# Design review: a nanobody against the Oceanisphaera DUF1904 domain-containing protein

Target sequence: MPHLRFRGLSRVIVKEISKTLVTTLAPVVDSPENHFVLEFIPAEFVYDGLNVAGQPLVEVLWFSRPQALQDQVAELITQALRAHLEPEQNICVIFTPLTGQQYYENGQHYG

Starting nanobody, numbered sequentially rather than by an antibody scheme: QVQLQESGGGLVQPGGSLRLSCAASGTISRISVLGWYRQAPGKERELVASITPSGSPYYAESVEGRFTISRDNVKNTLYLQMNSLKPEDTAMYYCRDYFDQSWGQGTQVTVSS

All structures and binding outcomes here were computed, and none was measured.

## 1. Binder positions 50, 51 and 98

The variant with glycine in place of Ser50, leucine in place of Ile51 and aspartate in place of Tyr98 was dropped, with far worse predicted binding. Ser50 had hydrogen-bonded to target Gln72, Ile51 had grazed it, and Tyr98 had rested against target Pro27 and Val28. No reliable complex emerged. A charge beside that nonpolar pair may have hurt, but no substitution was isolated.

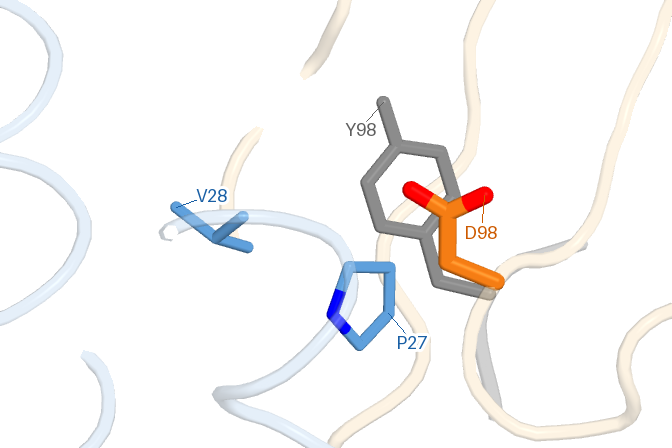
Aspartate (orange) in place of Tyr98 (gray), overlaid on the earlier pose, with target Pro27 and Val28 (blue). Throughout, dashed lines are the polar contacts of just the one model drawn; some don't hold up in repeat predictions, and the text doesn't count them.

## 2. Binder position 58

With arginine in place of Tyr58, much predicted affinity was lost. This CDR2 tyrosine had lain against target Pro66, Ala68 and Leu69, whereas the variant could not be placed with confidence. That nonpolar patch probably suited a ring better than a flexible, charged side chain.

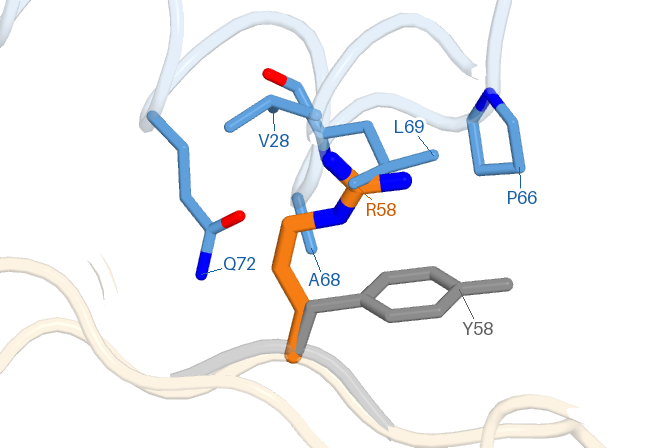
Arginine in place of Tyr58, overlaid on the earlier pose, with target Pro66, Ala68 and Leu69.

## 3. Binder position 57

Phenylalanine in place of Pro57 greatly weakened modelled binding. The proline had only brushed target Ala68 and Gln72, so its contacts did not explain why the binding mode became uncertain. Its rigidity may have helped shape CDR2.

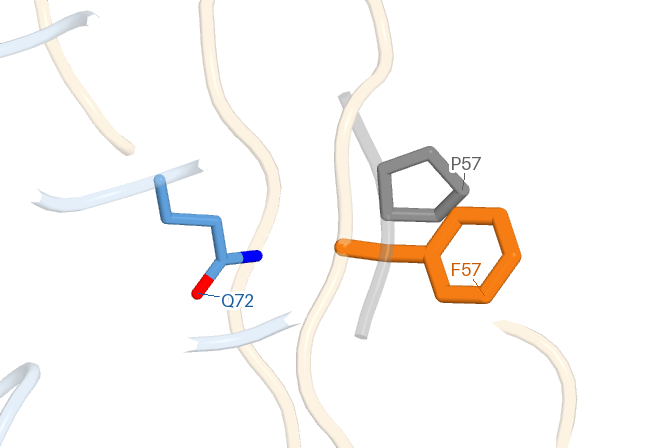
Phenylalanine in place of Pro57, with target Gln72.

## 4. Binder positions 50, 57 and 98

The binder received asparagine in place of Ser50, arginine in place of Pro57 and lysine in place of Tyr98, and its predicted grip loosened sharply. No convincing arrangement remained. Losing the hydroxyl at target Gln72, the rigid proline or the ring against target Pro27 and Val28 could each have contributed.

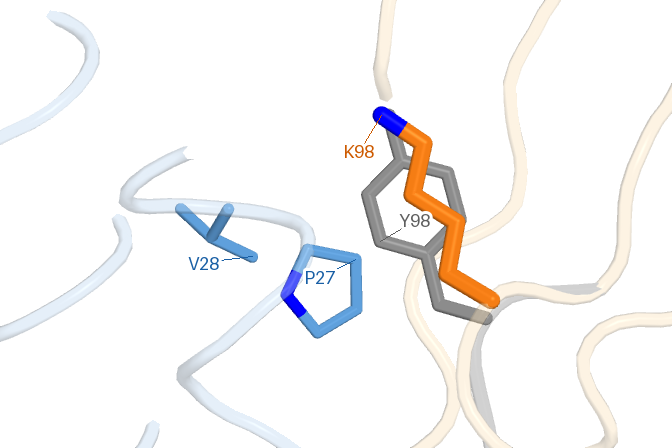
Lysine in place of Tyr98, overlaid on the earlier pose, with target Pro27 and Val28.

## 5. Binder position 33

For isoleucine in place of Val33, the computed change in binding was a large decrease. This CDR1 valine had nestled against target Val28 and Leu76, and the variant had no dependable placement. Isoleucine is also nonpolar and only one carbon larger, which suggested a tight fit.

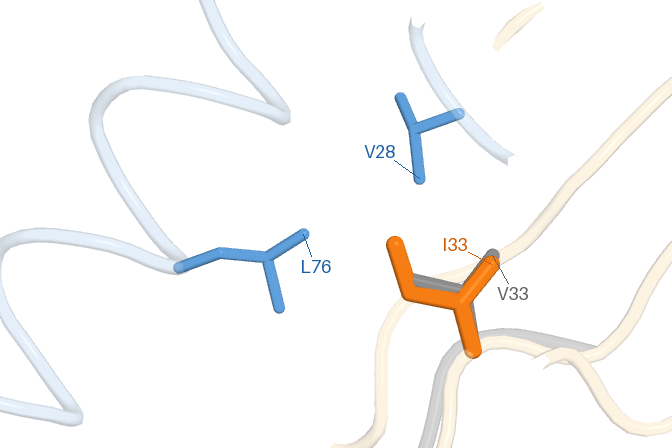
Isoleucine in place of Val33, with target Val28 and Leu76.

## 6. Binder position 96

Valine in place of Arg96 was expected to impair binding severely. This CDR3 arginine had made only marginal contact with target Pro27, too little to explain the loss of a credible complex. Its length or charge may have supported the loop.

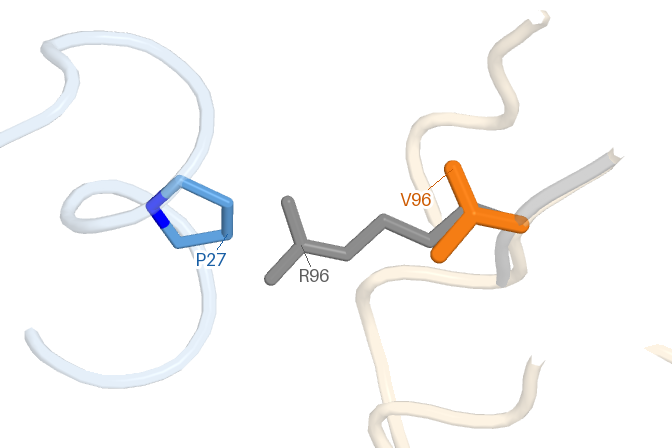
Valine in place of Arg96, overlaid on the earlier pose, with target Pro27.

## 7. Binder position 56

The variant with asparagine in place of Ser56 was predicted to bind better and became the best design so far. It retained the backbone hydrogen bond with target Gln72 and added a hydrogen bond to target Glu75. The longer side chain probably brought its amide donor within reach of that carboxylate.

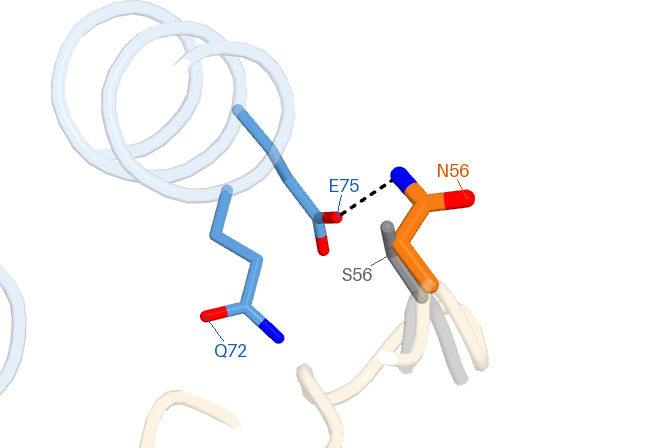
Asparagine in place of Ser56, with target Gln72 and Glu75.

## 8. Binder position 96

With tryptophan in place of Arg96, computed affinity fell steeply. Arginine's light touch on target Pro27 gave way to an unresolved binding mode. As both a small and a large hydrophobic residue had fared poorly, bulk alone seemed not to be the requirement.

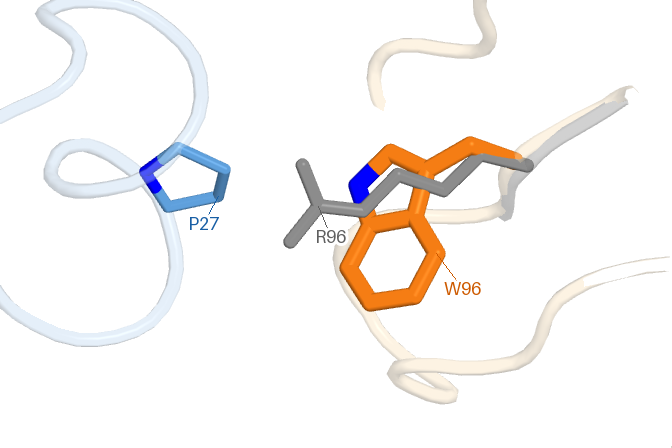
Tryptophan in place of Arg96, overlaid on the earlier pose, with target Pro27.

## 9. Binder position 99

Leucine in place of Phe99 strengthened predicted binding and was carried forward with Asn56. Both the old and new CDR3 side chains only skimmed target Thr24, so the contacts did not explain the gain.

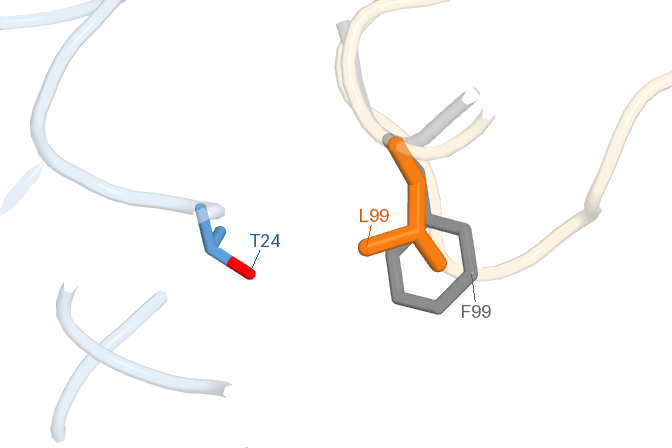
Leucine in place of Phe99, with target Thr24.

## 10. Binder position 31

The binder received leucine in place of Ile31, and its modelled grip stayed about the same. Isoleucine had made no consistent contact, and leucine just reached target Leu76 and Gln79, apparently too lightly to matter. The best design so far kept Ile31.

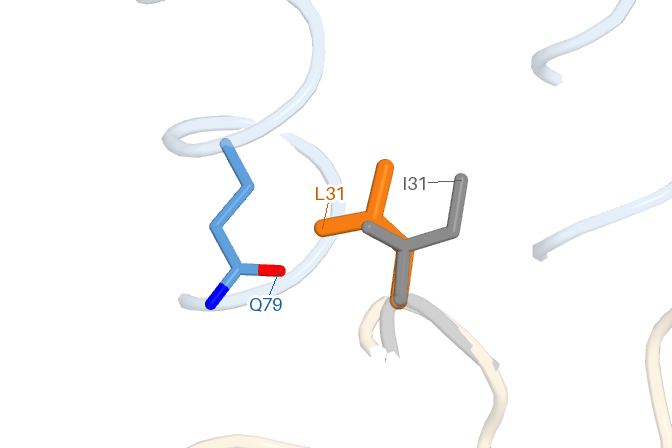
Leucine in place of Ile31, with target Gln79.

## 11. Binder position 52

For proline in place of Thr52, the prediction was a large decrease in binding. Threonine had sat against target Gln72 and Glu75 and hydrogen-bonded to the latter, while the variant found no trustworthy orientation. Proline cannot donate a hydrogen bond and may also have distorted CDR2.

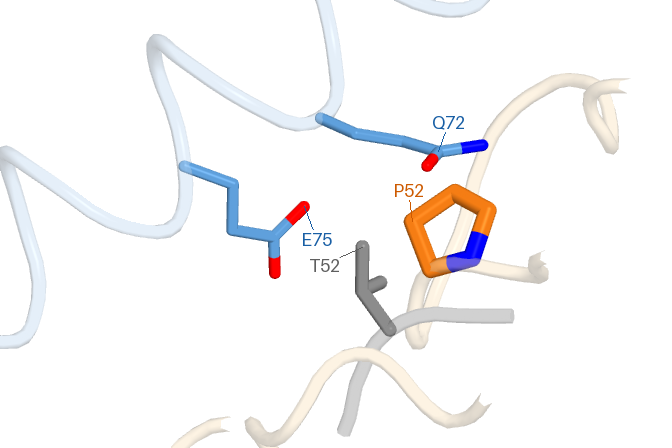
Proline in place of Thr52, with target Gln72 and Glu75.

## 12. Binder position 56

Lysine in place of Asn56 was expected to make binding far worse. Asparagine had formed a backbone hydrogen bond with target Gln72 and another hydrogen bond to Glu75. Lysine gave no reliable complex despite its charge complementing the glutamate. Since serine had also been tolerated, the site seemed to favor short, neutral polar residues.

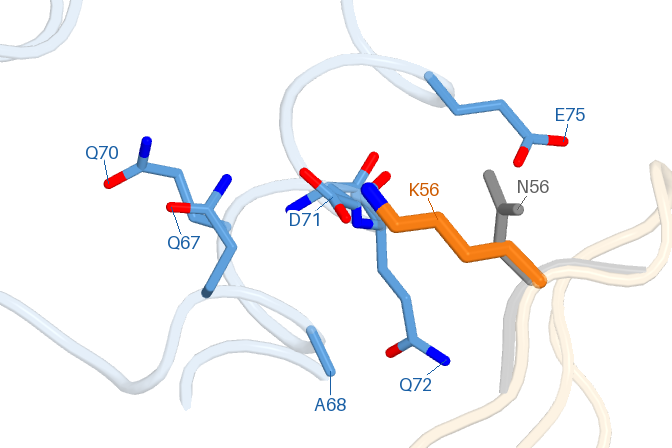
Lysine in place of Asn56, overlaid on the earlier pose, with target Asp71, Gln72 and Glu75.

## 13. Binder positions 31, 53 and 54

The variant with leucine in place of Ile31 and glycine in place of both Pro53 and Ser54 bound better in the model and became the best design so far. Leu31 now lay against target Gln79. Pro53 had brushed target Glu75, Leu76 and Gln79, while Gly53 brushed only Glu75. Gly54 kept the backbone hydrogen bond to that glutamate but lacked serine's side-chain bond.

Elsewhere, binder Val33, Arg96 and Leu99 gained packing against target Thr24, Pro27 and Thr23, respectively, and Tyr58 lost its packing against target Pro66. A more flexible CDR2 may have let the binder settle differently. Leu31 alone had been neutral, which suggested a role for one or both glycines, but no single substitution could be credited.

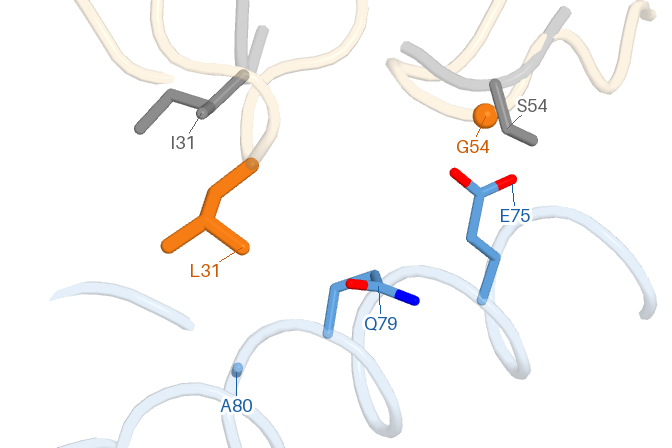
Leucine in place of Ile31 and glycine in place of Ser54, with target Glu75, Gln79 and Ala80.

## 14. Binder position 55

With methionine in place of Gly55, a great deal of predicted affinity was lost. The glycine's faint contact with target Glu75 did not explain why the variant could not be confidently positioned. The turn may have needed backbone angles that favor glycine.

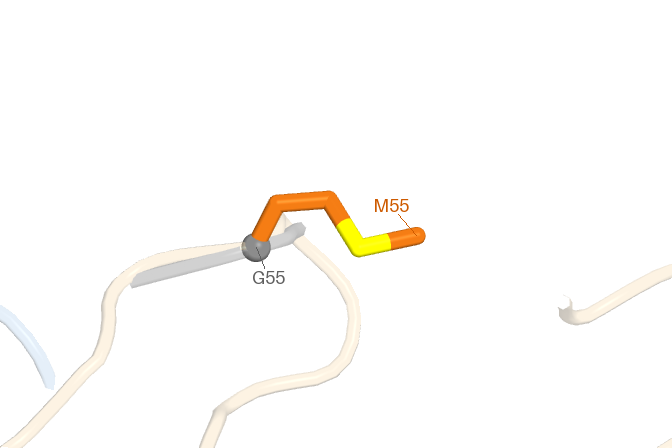
Methionine in place of Gly55, overlaid on the earlier pose, with no target residue near enough to draw.

## 15. Binder positions 33, 51 and 98

Arginine in place of Val33, phenylalanine in place of Ile51 and aspartate in place of Tyr98 together weakened computed binding drastically. Val33 had contacted target Thr24, Val28 and Leu76, Ile51 had grazed target Gln72, and Tyr98 had covered target Pro27 and Val28. No clear binding mode survived. Two charges on a largely nonpolar surface were a plausible cause, though the effects could not be separated.

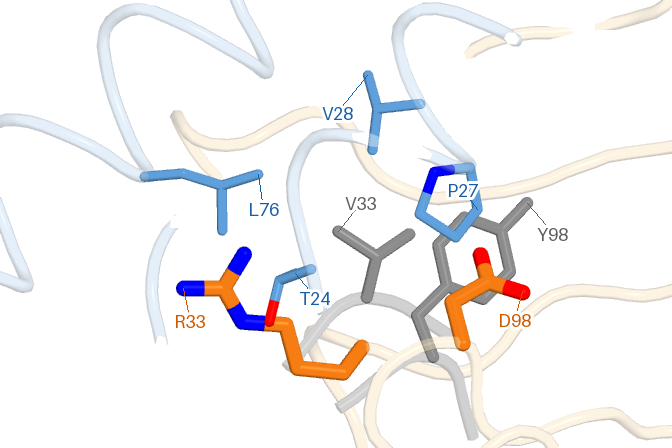
Arginine in place of Val33 and aspartate in place of Tyr98, overlaid on the earlier pose, with target Thr24, Pro27, Val28 and Leu76.

## 16. Binder position 51

The binder received proline in place of Ile51, and its predicted grip became much looser. Isoleucine had scarcely met target Gln72, yet the variant's placement was unreliable. Proline may have disrupted the strand carrying binder Ser50 and Thr52.

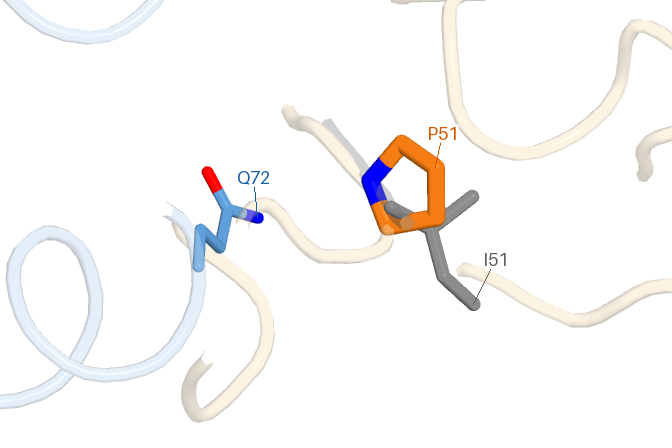
Proline in place of Ile51, overlaid on the earlier pose, with target Gln72.

## 17. Binder positions 33, 58 and 101

For phenylalanine in place of Val33, serine in place of Tyr58 and threonine in place of Gln101, modelled binding showed a large decrease. Val33 had fitted against target Thr24, Val28 and Leu76, Tyr58 against target Ala68 and Leu69, and Gln101 against target Thr23. No credible complex emerged, perhaps through crowding at 33, reduced packing at 58 and 101, or both.

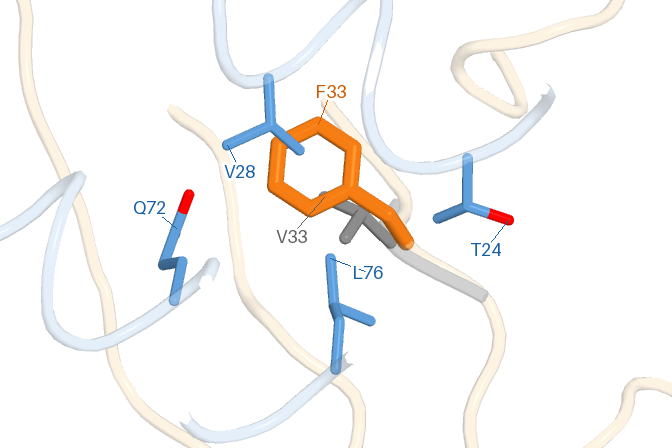
Phenylalanine in place of Val33, overlaid on the earlier pose, with target Thr24, Val28, Gln72 and Leu76.

## 18. Binder position 96

Methionine in place of Arg96 was expected to impair binding greatly. Arginine by then rested against target Pro27, and the variant had no well-defined placement. Valine, tryptophan and methionine all lack arginine's charged, hydrogen-bonding tip, which may have mattered, although the contacts showed no target partner for it.

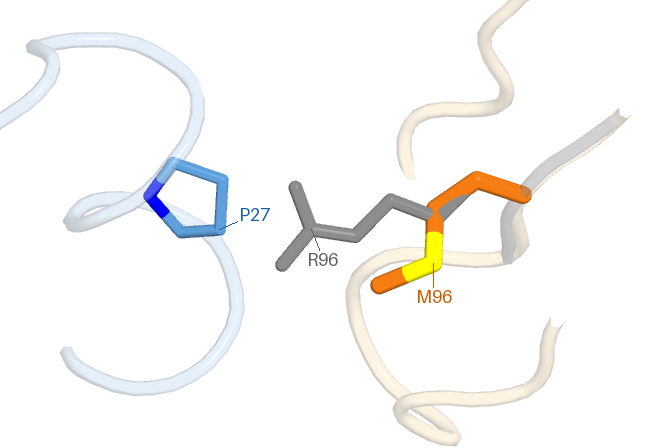
Methionine in place of Arg96, overlaid on the earlier pose, with target Pro27.

## The resulting design

The best design overall was variant 13: QVQLQESGGGLVQPGGSLRLSCAASGTISRLSVLGWYRQAPGKERELVASITGGGNPYYAESVEGRFTISRDNVKNTLYLQMNSLKPEDTAMYYCRDYLDQSWGQGTQVTVSS

It carried Leu31, Gly53, Gly54, Asn56 and Leu99. Its predicted binding was far better than the starting design's, with moderate confidence in the modelled interface.

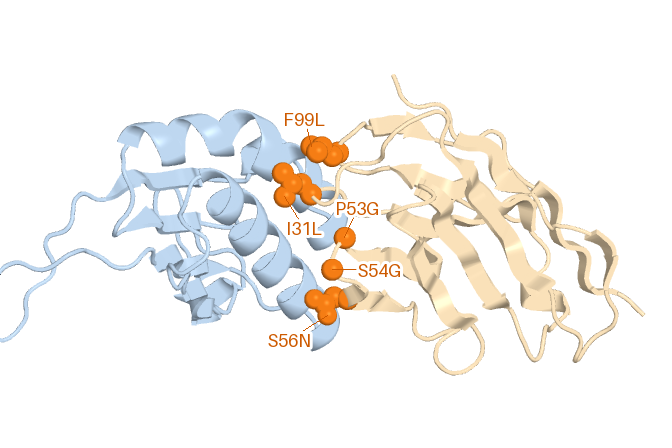
The final complex, with the target pale blue, the binder pale orange and side chains that differ from the start as orange spheres.

## What the predictions favored

At target Gln72 and Glu75, the predictions favored compact, neutral hydrogen-bonding residues in CDR2: Ser50, Thr52 and Asn56, helped by the backbone of Gly54. Around them they favored close packing, with a small valine at binder position 33 against target Thr24, Val28 and Leu76, an aromatic Tyr58 against target Ala68 and Leu69, and Tyr98 against target Pro27 and Val28. Binder Arg96 on target Pro27, Leu99 and Gln101 on target Thr23, and Leu31 on target Gln79 completed the interface.

The predictions disfavored extra bulk at binder position 33, long cationic residues at 56 or 58, proline at 51 or 52, and hydrophobic replacements for Gly55, Pro57 or Arg96. Charges at 33 or 98 also looked unfavorable, but appeared only alongside other substitutions.